Designing a minibinder against a Robertkochia marina protein-tyrosine-phosphatase

The binder covered a patch of the Robertkochia marina protein-tyrosine-phosphatase where a helical stretch meets several loops, a surface mixing charged and aromatic side chains. Every structure and binding outcome here was computed rather than measured.

Target sequence: MQQNILFICTGNYYRSRFAEIMFNHLTNHVDHGVTSFSRGLQLWSGNKGPLSKHTMTYMEQKGIDITEHLRLPLSLSLRDLKEATRVIAMDRKEHFVLMQEKYPEWAERIEYWSFEDDYIKDPALVLPALEKEVVKLVEAIKLPYFQPADK

Starting binder, 80 residues: QSFRALTKEEVRAARFRVFMERLPELIQRFQQGGGDGDINSKRFRDALDKLVQRYFPFDDEEEEERMERRVERMIRQLQQ

Folding the sequences together gives this model.
Amino acid sequence: MQQNILFICTGNYYRSRFAEIMFNHLTNHVDHGVTSFSRGLQLWSGNKGPLSKHTMTYMEQKGIDITEHLRLPLSLSLRDLKEATRVIAMDRKEHFVLMQEKYPEWAERIEYWSFEDDYIKDPALVLPALEKEVVKLVEAIKLPYFQPADK
Amino acid sequence: QSFRALTKEEVRAARFRVFMERLPELIQRFQQGGGDGDINSKRFRDALDKLVQRYFPFDDEEEEERMERRVERMIRQLQQ
């Protein structure tokens, strides 16, 4: 089963990078054609360096090597949307209007989570919840053959 | 639900609506003392600047100044 998950946030610096890195770590991105990538709707020059310190610190505490993930934020394109099998934006309240602006045909078709940016909600609360949601996604994808016994 | 592209006016209105939903939440976070400081702190000013720039990426300095004055008035009203 082929899965190519696209995670979206505004800057492609913090939340969507977290989701991508955690997803790819949990799936080891080699078996069953499962992978993820991430993009931003509105990149911001005020984001210093390739990756948020909130994400880097969390991954380091989990023992996840971040050196291979150090790359600059990347803008979302129509090609990305067409290539992904699932598209998940990190925060409906924040991202729905940006999707309506740039990709109106997609704004109602993609999935939205509810993980606020660092100036709204403390990353110490957001990131453990986001990890849990990524774990649920991975488990749902990796266990497609579990069926009720009565079938 | 319509898939047509929004006009510039519709985009501005939608961005403003989201901003108005978020501004009270930001103010409440700093007033309730979640360990982040108060509304006069540098941390609040930085957070407010990020919120404004996210929804109002201005190319025009006059428009930016008008929006900044409007936001300051809204903050004072929300503190009453």

Each step made substitutions in the incumbent, the best binder so far, and was compared with it.

Step one changed glutamine 1 to asparagine, phenylalanine 3 to leucine, alanine 14 to aspartate and lysine 50 to threonine. Gln1 had no steady contact, Phe3 rested on target Pro104 and Glu105, and Ala14 grazed target Val97. Lys50 lay against target Trp44 and Tyr119 and formed salt bridges with Asp117 and Asp118. With these applied, predicted binding weakened sharply, leaving no reliable pose. Losing the salt bridges may have contributed, though no substitution was isolated.

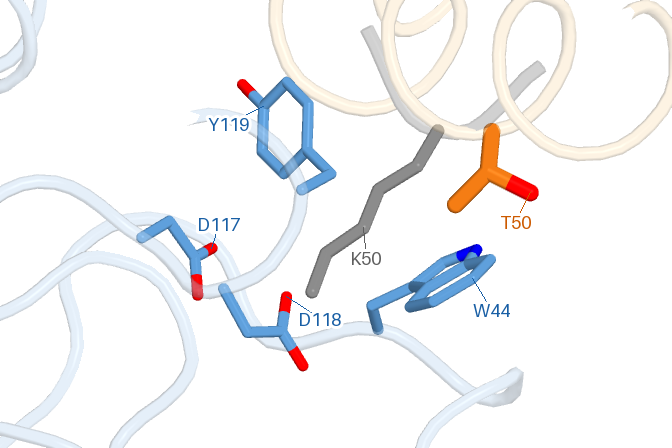
Lysine 50 to threonine, overlaid on the earlier pose near target Trp44, Asp117, Asp118 and Tyr119, with the old side chain gray, the new one orange and target residues blue. These views use one predicted model apiece and draw its polar contacts as dashes; only those that persist from model to model count as bonds in the text.

Step two changed arginine 15 to methionine and arginine 22 to isoleucine. The binder's Arg15 had hydrogen-bonded to target Gln42 and paired with Glu101, while Arg22 paired with target Asp91 and touched Lys93 and Ile120. In simulations, this variant bound far less favorably and could not be placed confidently. Neither hydrophobic replacement could form a salt bridge, a plausible cause.

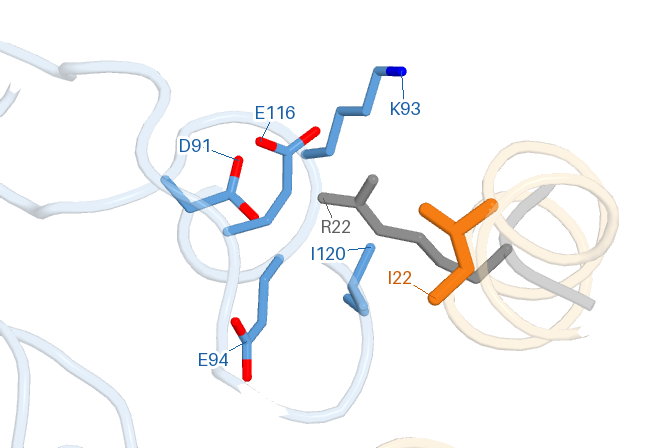
Arginine 22 to isoleucine, with target Asp91, Lys93 and Ile120.

Step three changed phenylalanine 3 to tyrosine, beside target Pro104 and Glu105, and leucine 26 to glutamate, where leucine lay against target Tyr119. The binder bearing both was predicted to engage much less tightly, with no dependable pose. A carboxylate probably suited the aromatic contact poorly, but either substitution could have been responsible.

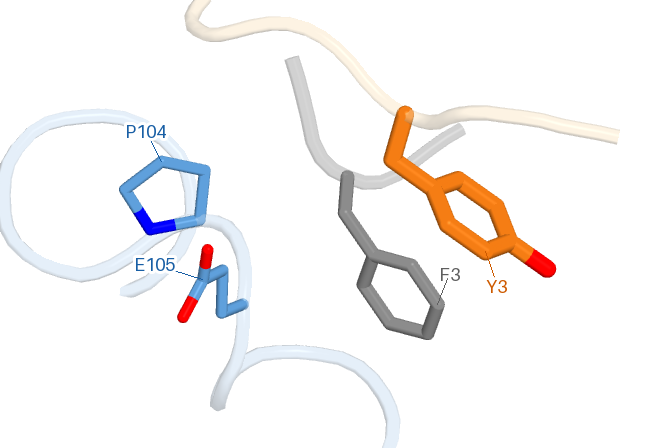
Phenylalanine 3 to tyrosine, overlaid on the earlier pose beside target Pro104 and Glu105.

Step four changed arginine 54 to asparagine. The arginine had paired with target Glu94 and Asp117, hydrogen-bonded to Tyr119 and Gln42, and touched Thr10, close to the target's own Arg15. Following this substitution, the modelled binder bound more weakly and its placement was uncertain. Short, neutral asparagine presumably could not bridge the two acids.

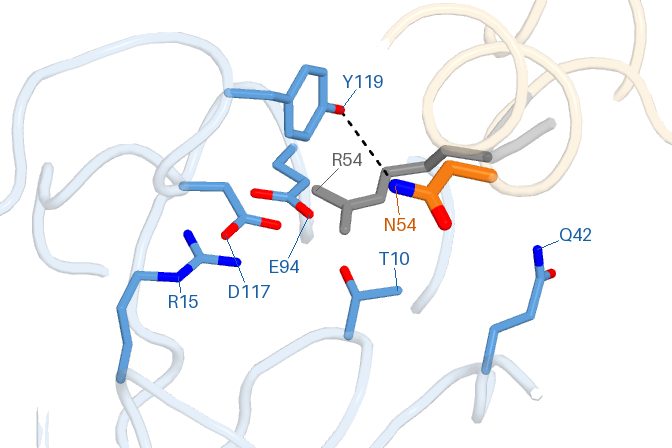
Arginine 54 to asparagine, with target Glu94, Asp117 and Tyr119.

Step five changed arginine 15 to lysine, at the contact with target Gln42 and Glu101. In terms of predicted binding, this was an improvement, and it became the incumbent. Lysine kept the Glu101 salt bridge but lost the Gln42 hydrogen bond, while binder Ala5 gained contact with target Pro104. The charge apparently mattered more than the hydrogen bond, though the contacts did not clearly explain the gain.

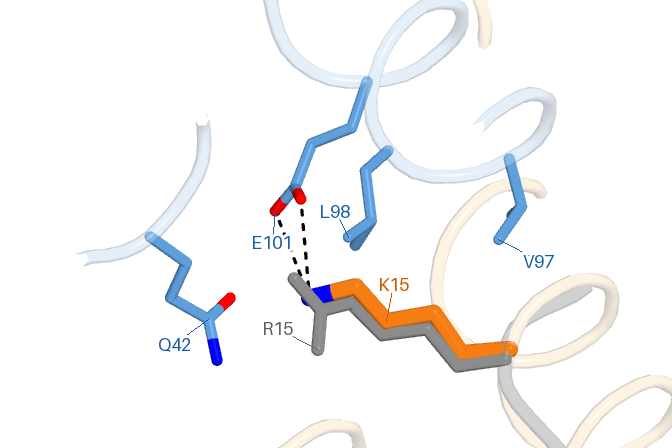
Arginine 15 to lysine, with target Gln42, Val97 and Glu101.

Step six changed phenylalanine 3 to tyrosine, again beside target Pro104 and Glu105, and glutamine 53 to histidine, where glutamine hydrogen-bonded to target Trp44. With both applied, predicted binding persisted about unchanged, so the incumbent stayed. Tyr3 touched only Glu105, and His53 made a backbone hydrogen bond with target Gln42. Tolerance of tyrosine here cast suspicion on Glu26 in step three.

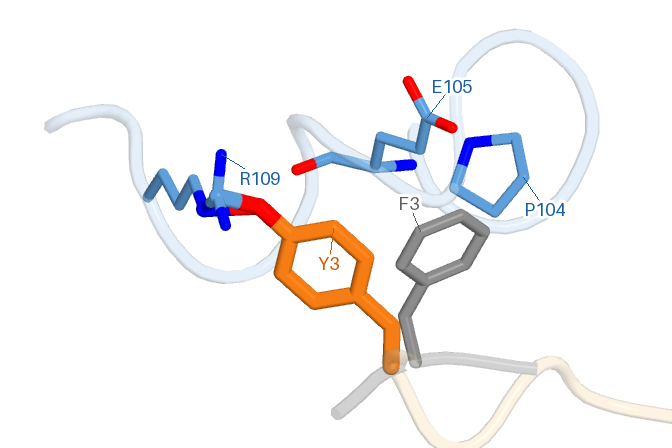
Phenylalanine 3 to tyrosine, with target Pro104, Glu105 and Arg109.

Step seven changed leucine 6 to lysine, where leucine leaned on target Gln100. The simulated variant bound about as favorably as the incumbent and was not kept. Lysine still touched Gln100, perhaps because its hydrocarbon stem could stand in for leucine. Binder Tyr55 gained contact with target Val97, while Ala5 left target Pro104.

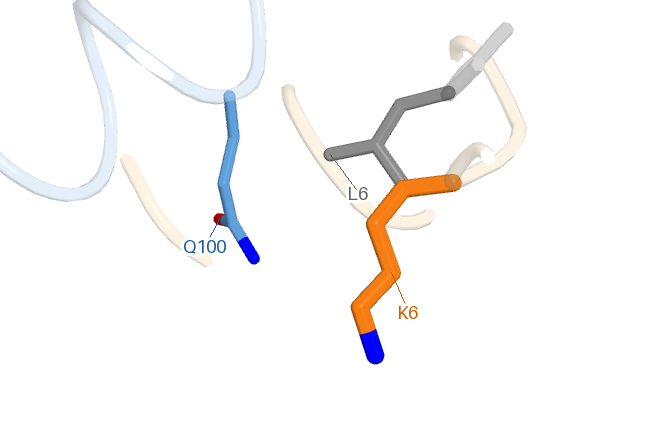
Leucine 6 to lysine, with target Gln100.

Step eight changed glutamate 25 to glutamine and lysine 50 to arginine. Glu25 had paired with target Lys93, and Lys50 with target Asp117 and Asp118. The resulting binder was predicted to engage about as tightly as the incumbent, which remained. Gln25 traded its salt bridge for contact with target Ile120, and Arg50 reproduced lysine's contacts, suggesting that either long cation suited that site.

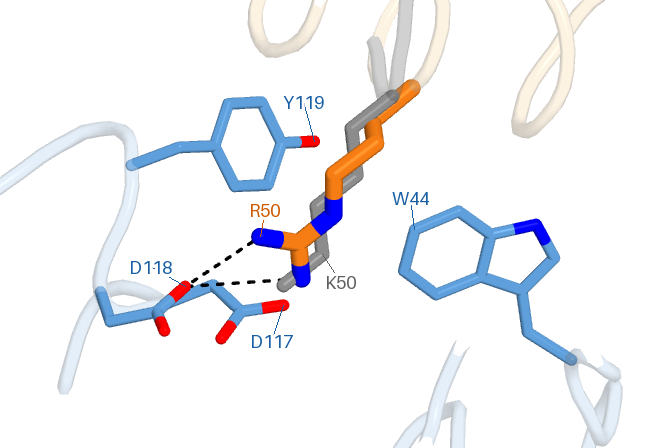
Lysine 50 to arginine, with target Trp44, Asp117, Asp118 and Tyr119.

Step nine changed alanine 47 to glutamate and lysine 50 to glutamine. Both originals touched target Tyr119, with Lys50 also reaching Trp44 and the two aspartates. Afterward, predicted binding was much weaker, without a trustworthy pose. Removing a positive charge while adding a negative one probably clashed with this acidic loop.

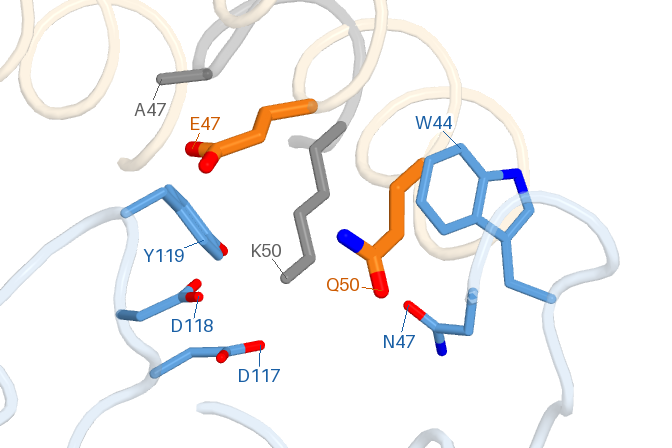
Lysine 50 to glutamine and alanine 47 to glutamate, with target Trp44, Asp117, Asp118 and Tyr119.

Step ten changed glutamine 53 to arginine, at the hydrogen bond to target Trp44. For predicted binding, this was neither a clear gain nor a loss, and the incumbent stood. Arginine only brushed target Gln42 and Trp44, so that hydrogen bond seemed dispensable.

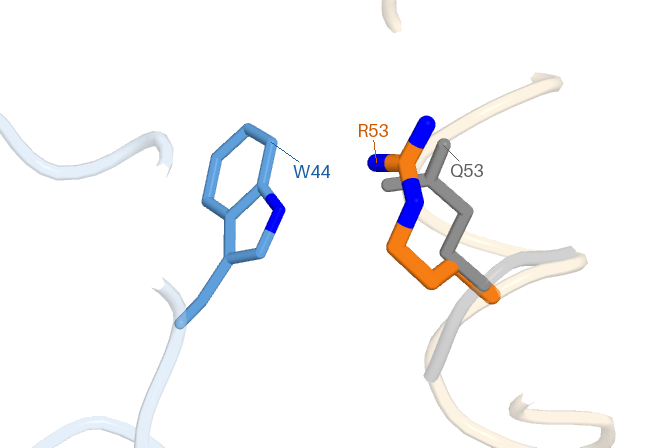
Glutamine 53 to arginine, with target Trp44.

Step eleven changed alanine 5 to isoleucine and leucine 6 to tryptophan, which faced target Pro104 and Gln100 respectively. With these applied, predicted binding strengthened, and both were carried forward. Ile5 stayed on Pro104, while Trp6 reached target Phe96 as well as Gln100. Binder Arg4 gained a backbone hydrogen bond with Gln100, though Arg29 lost one to target Tyr119. The larger side chains likely covered more surface together.

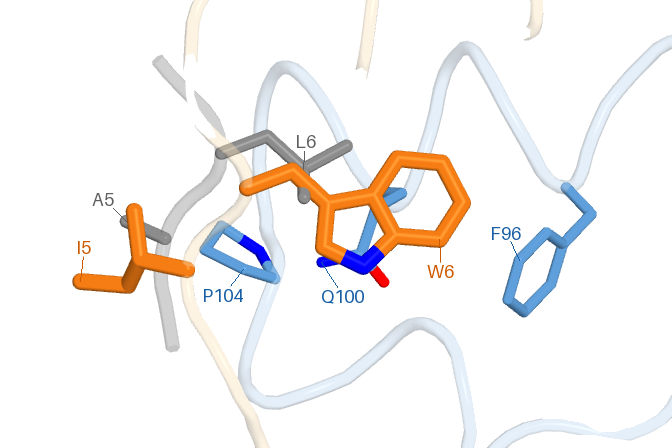
Leucine 6 to tryptophan and alanine 5 to isoleucine, with target Phe96, Gln100 and Pro104.

Step twelve changed valine 11 to tyrosine, alanine 14 to leucine, glutamate 25 to isoleucine and alanine 47 to isoleucine. The originals contacted target Glu101, Val97, Lys93 and Tyr119 respectively. In simulations, the variant bound far less favorably and found no convincing pose. Enlarging three small contact residues may have crowded the interface.

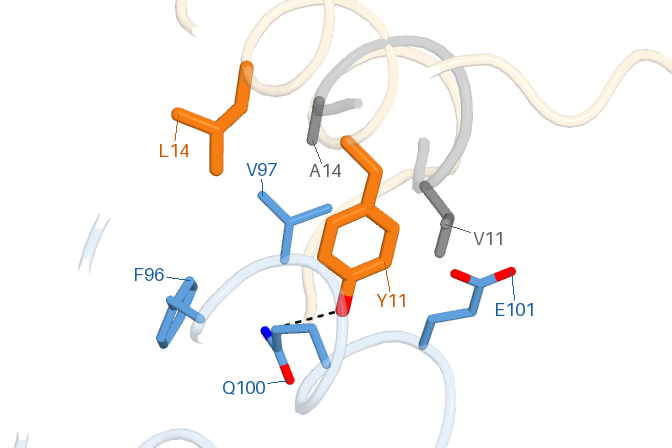
Valine 11 to tyrosine and alanine 14 to leucine, with target Phe96, Val97, Gln100 and Glu101.

Step thirteen changed lysine 15 to leucine, glutamate 21 to methionine, arginine 29 to phenylalanine and tyrosine 55 to aspartate. Lys15 paired with target Glu101, Glu21 grazed target Lys93, and Tyr55 grazed target Glu94 and Val97. Arg29 hydrogen-bonded to the target's Asp118 backbone and lay along Ile120, Lys121 and Asp122. This binder was predicted to engage far less tightly, with no reliable placement. Losing the Glu101 salt bridge and putting aspartate near Glu94 were both plausible causes.

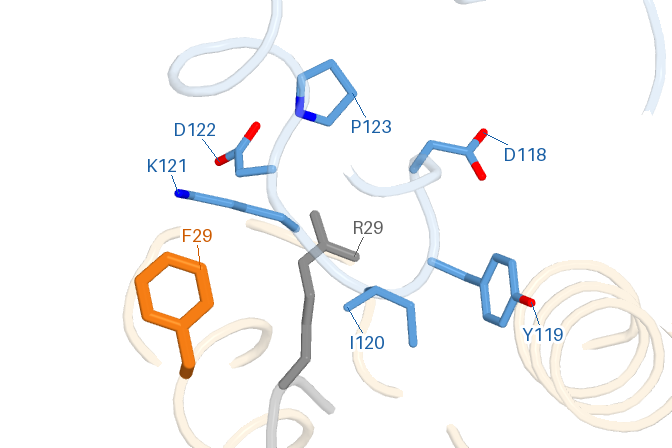
Arginine 29 to phenylalanine, overlaid on the earlier pose beside target Asp118 through Pro123.

Step fourteen changed arginine 29 to phenylalanine, glutamine 32 to alanine, arginine 54 to lysine and glutamine 79 to alanine. Arg29 lay along the target's Ile120 loop, Arg54 bridged target Glu94 and Asp117, and neither glutamine made steady contact. Following these substitutions, the modelled binder bound more strongly and became the incumbent. Phe29 covered target Tyr119 through Asp122, Lys54 kept both salt bridges, and the alanines made no steady contact. Binder Asp49 gained a hydrogen bond to target Trp44 as Gln53 lost its own. The ring's broad contact may have helped, though the credit could not be divided.

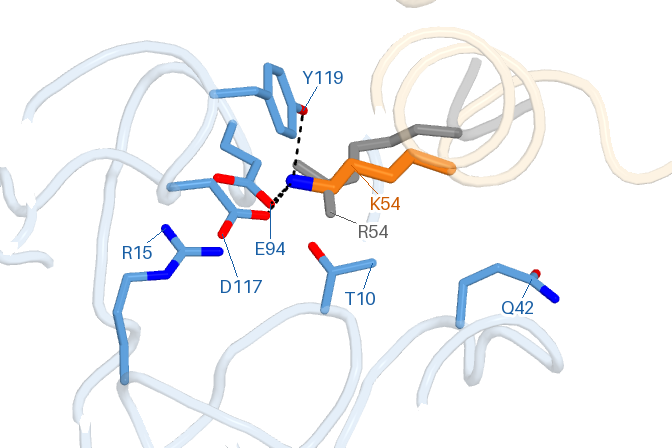
Arginine 54 to lysine, with target Thr10, Glu94, Asp117 and Tyr119.

Step fifteen changed lysine 50 to glutamate, where lysine still paired with target Asp117 and Asp118. In predicted binding, this was a setback, and lysine stayed. Glutamate still touched target Trp44 and Tyr119 but sat near both aspartates, and binder Asp49 lost Trp44. Repulsion had probably replaced attraction.

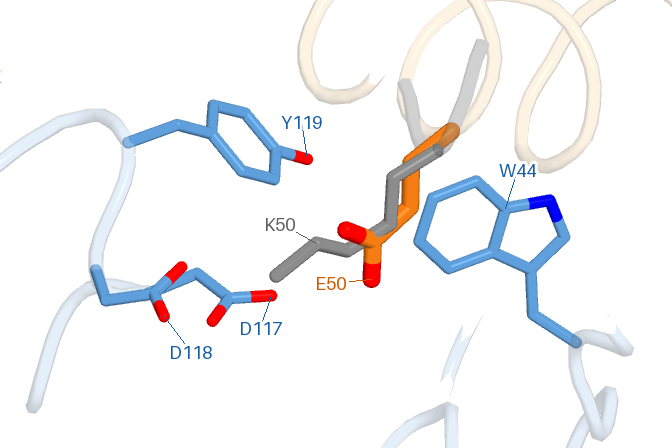
Lysine 50 to glutamate, with target Trp44, Asp117, Asp118 and Tyr119.

Step sixteen changed phenylalanine 29 to leucine, where the ring spanned target Tyr119 through Asp122. With this applied, predicted binding weakened greatly, and phenylalanine stayed. Leucine touched only Ile120. Binder Arg22 gained a salt bridge with target Glu116, while Glu21 lost contact with target Lys93. Leucine seemingly lacked the reach that both phenylalanine and arginine had along this loop.

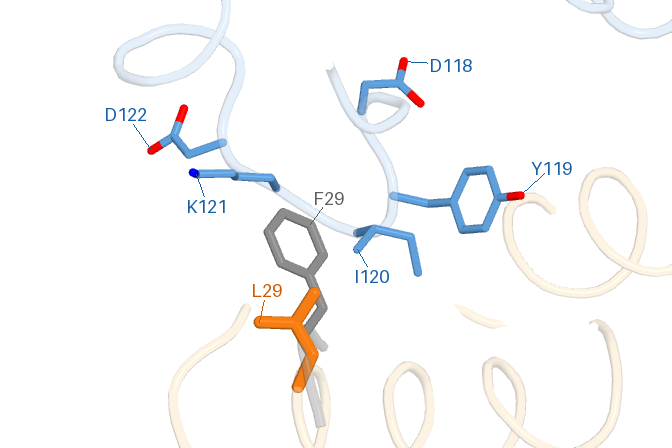
Phenylalanine 29 to leucine, with target Asp118 through Asp122.

The best design overall came from step fourteen and included the substitutions from steps five and eleven. It was predicted to bind far better than the start, with a confidently modelled interface.

Final binder: QSFRIWTKEEVRAAKFRVFMERLPELIQFFQAGGGDGDINSKRFRDALDKLVQKYFPFDDEEEEERMERRVERMIRQLAQ

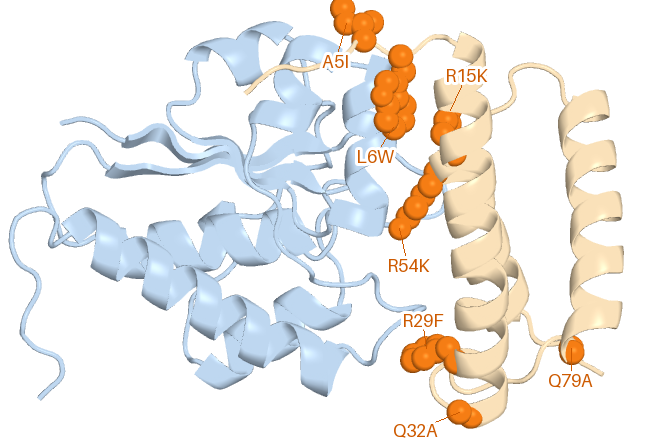
The whole final complex, with the target pale blue, the binder pale orange and side chains that differ from the start as orange spheres.

The predictions favored long, positive side chains facing the target's acids: lysine or arginine at binder position 50 for Asp117 and Asp118 and at 54 for Glu94 and Asp117, and lysine at 15 for Glu101. Arg22, facing target Asp91, was retained but never tested alone. They also favored broad packing, with binder Phe29 along the target's Tyr119 loop, Leu26 against Tyr119, and Ile5 with Trp6 over target Pro104, Phe96 and Gln100. Binder position 53 appeared permissive. They disfavored acid at binder position 50, asparagine at 54 and leucine at 29. Less certainly, because the substitutions came in groups, they argued against acids at 26 or 47, hydrophobic residues at 15, and added bulk at 11, 14 and 47.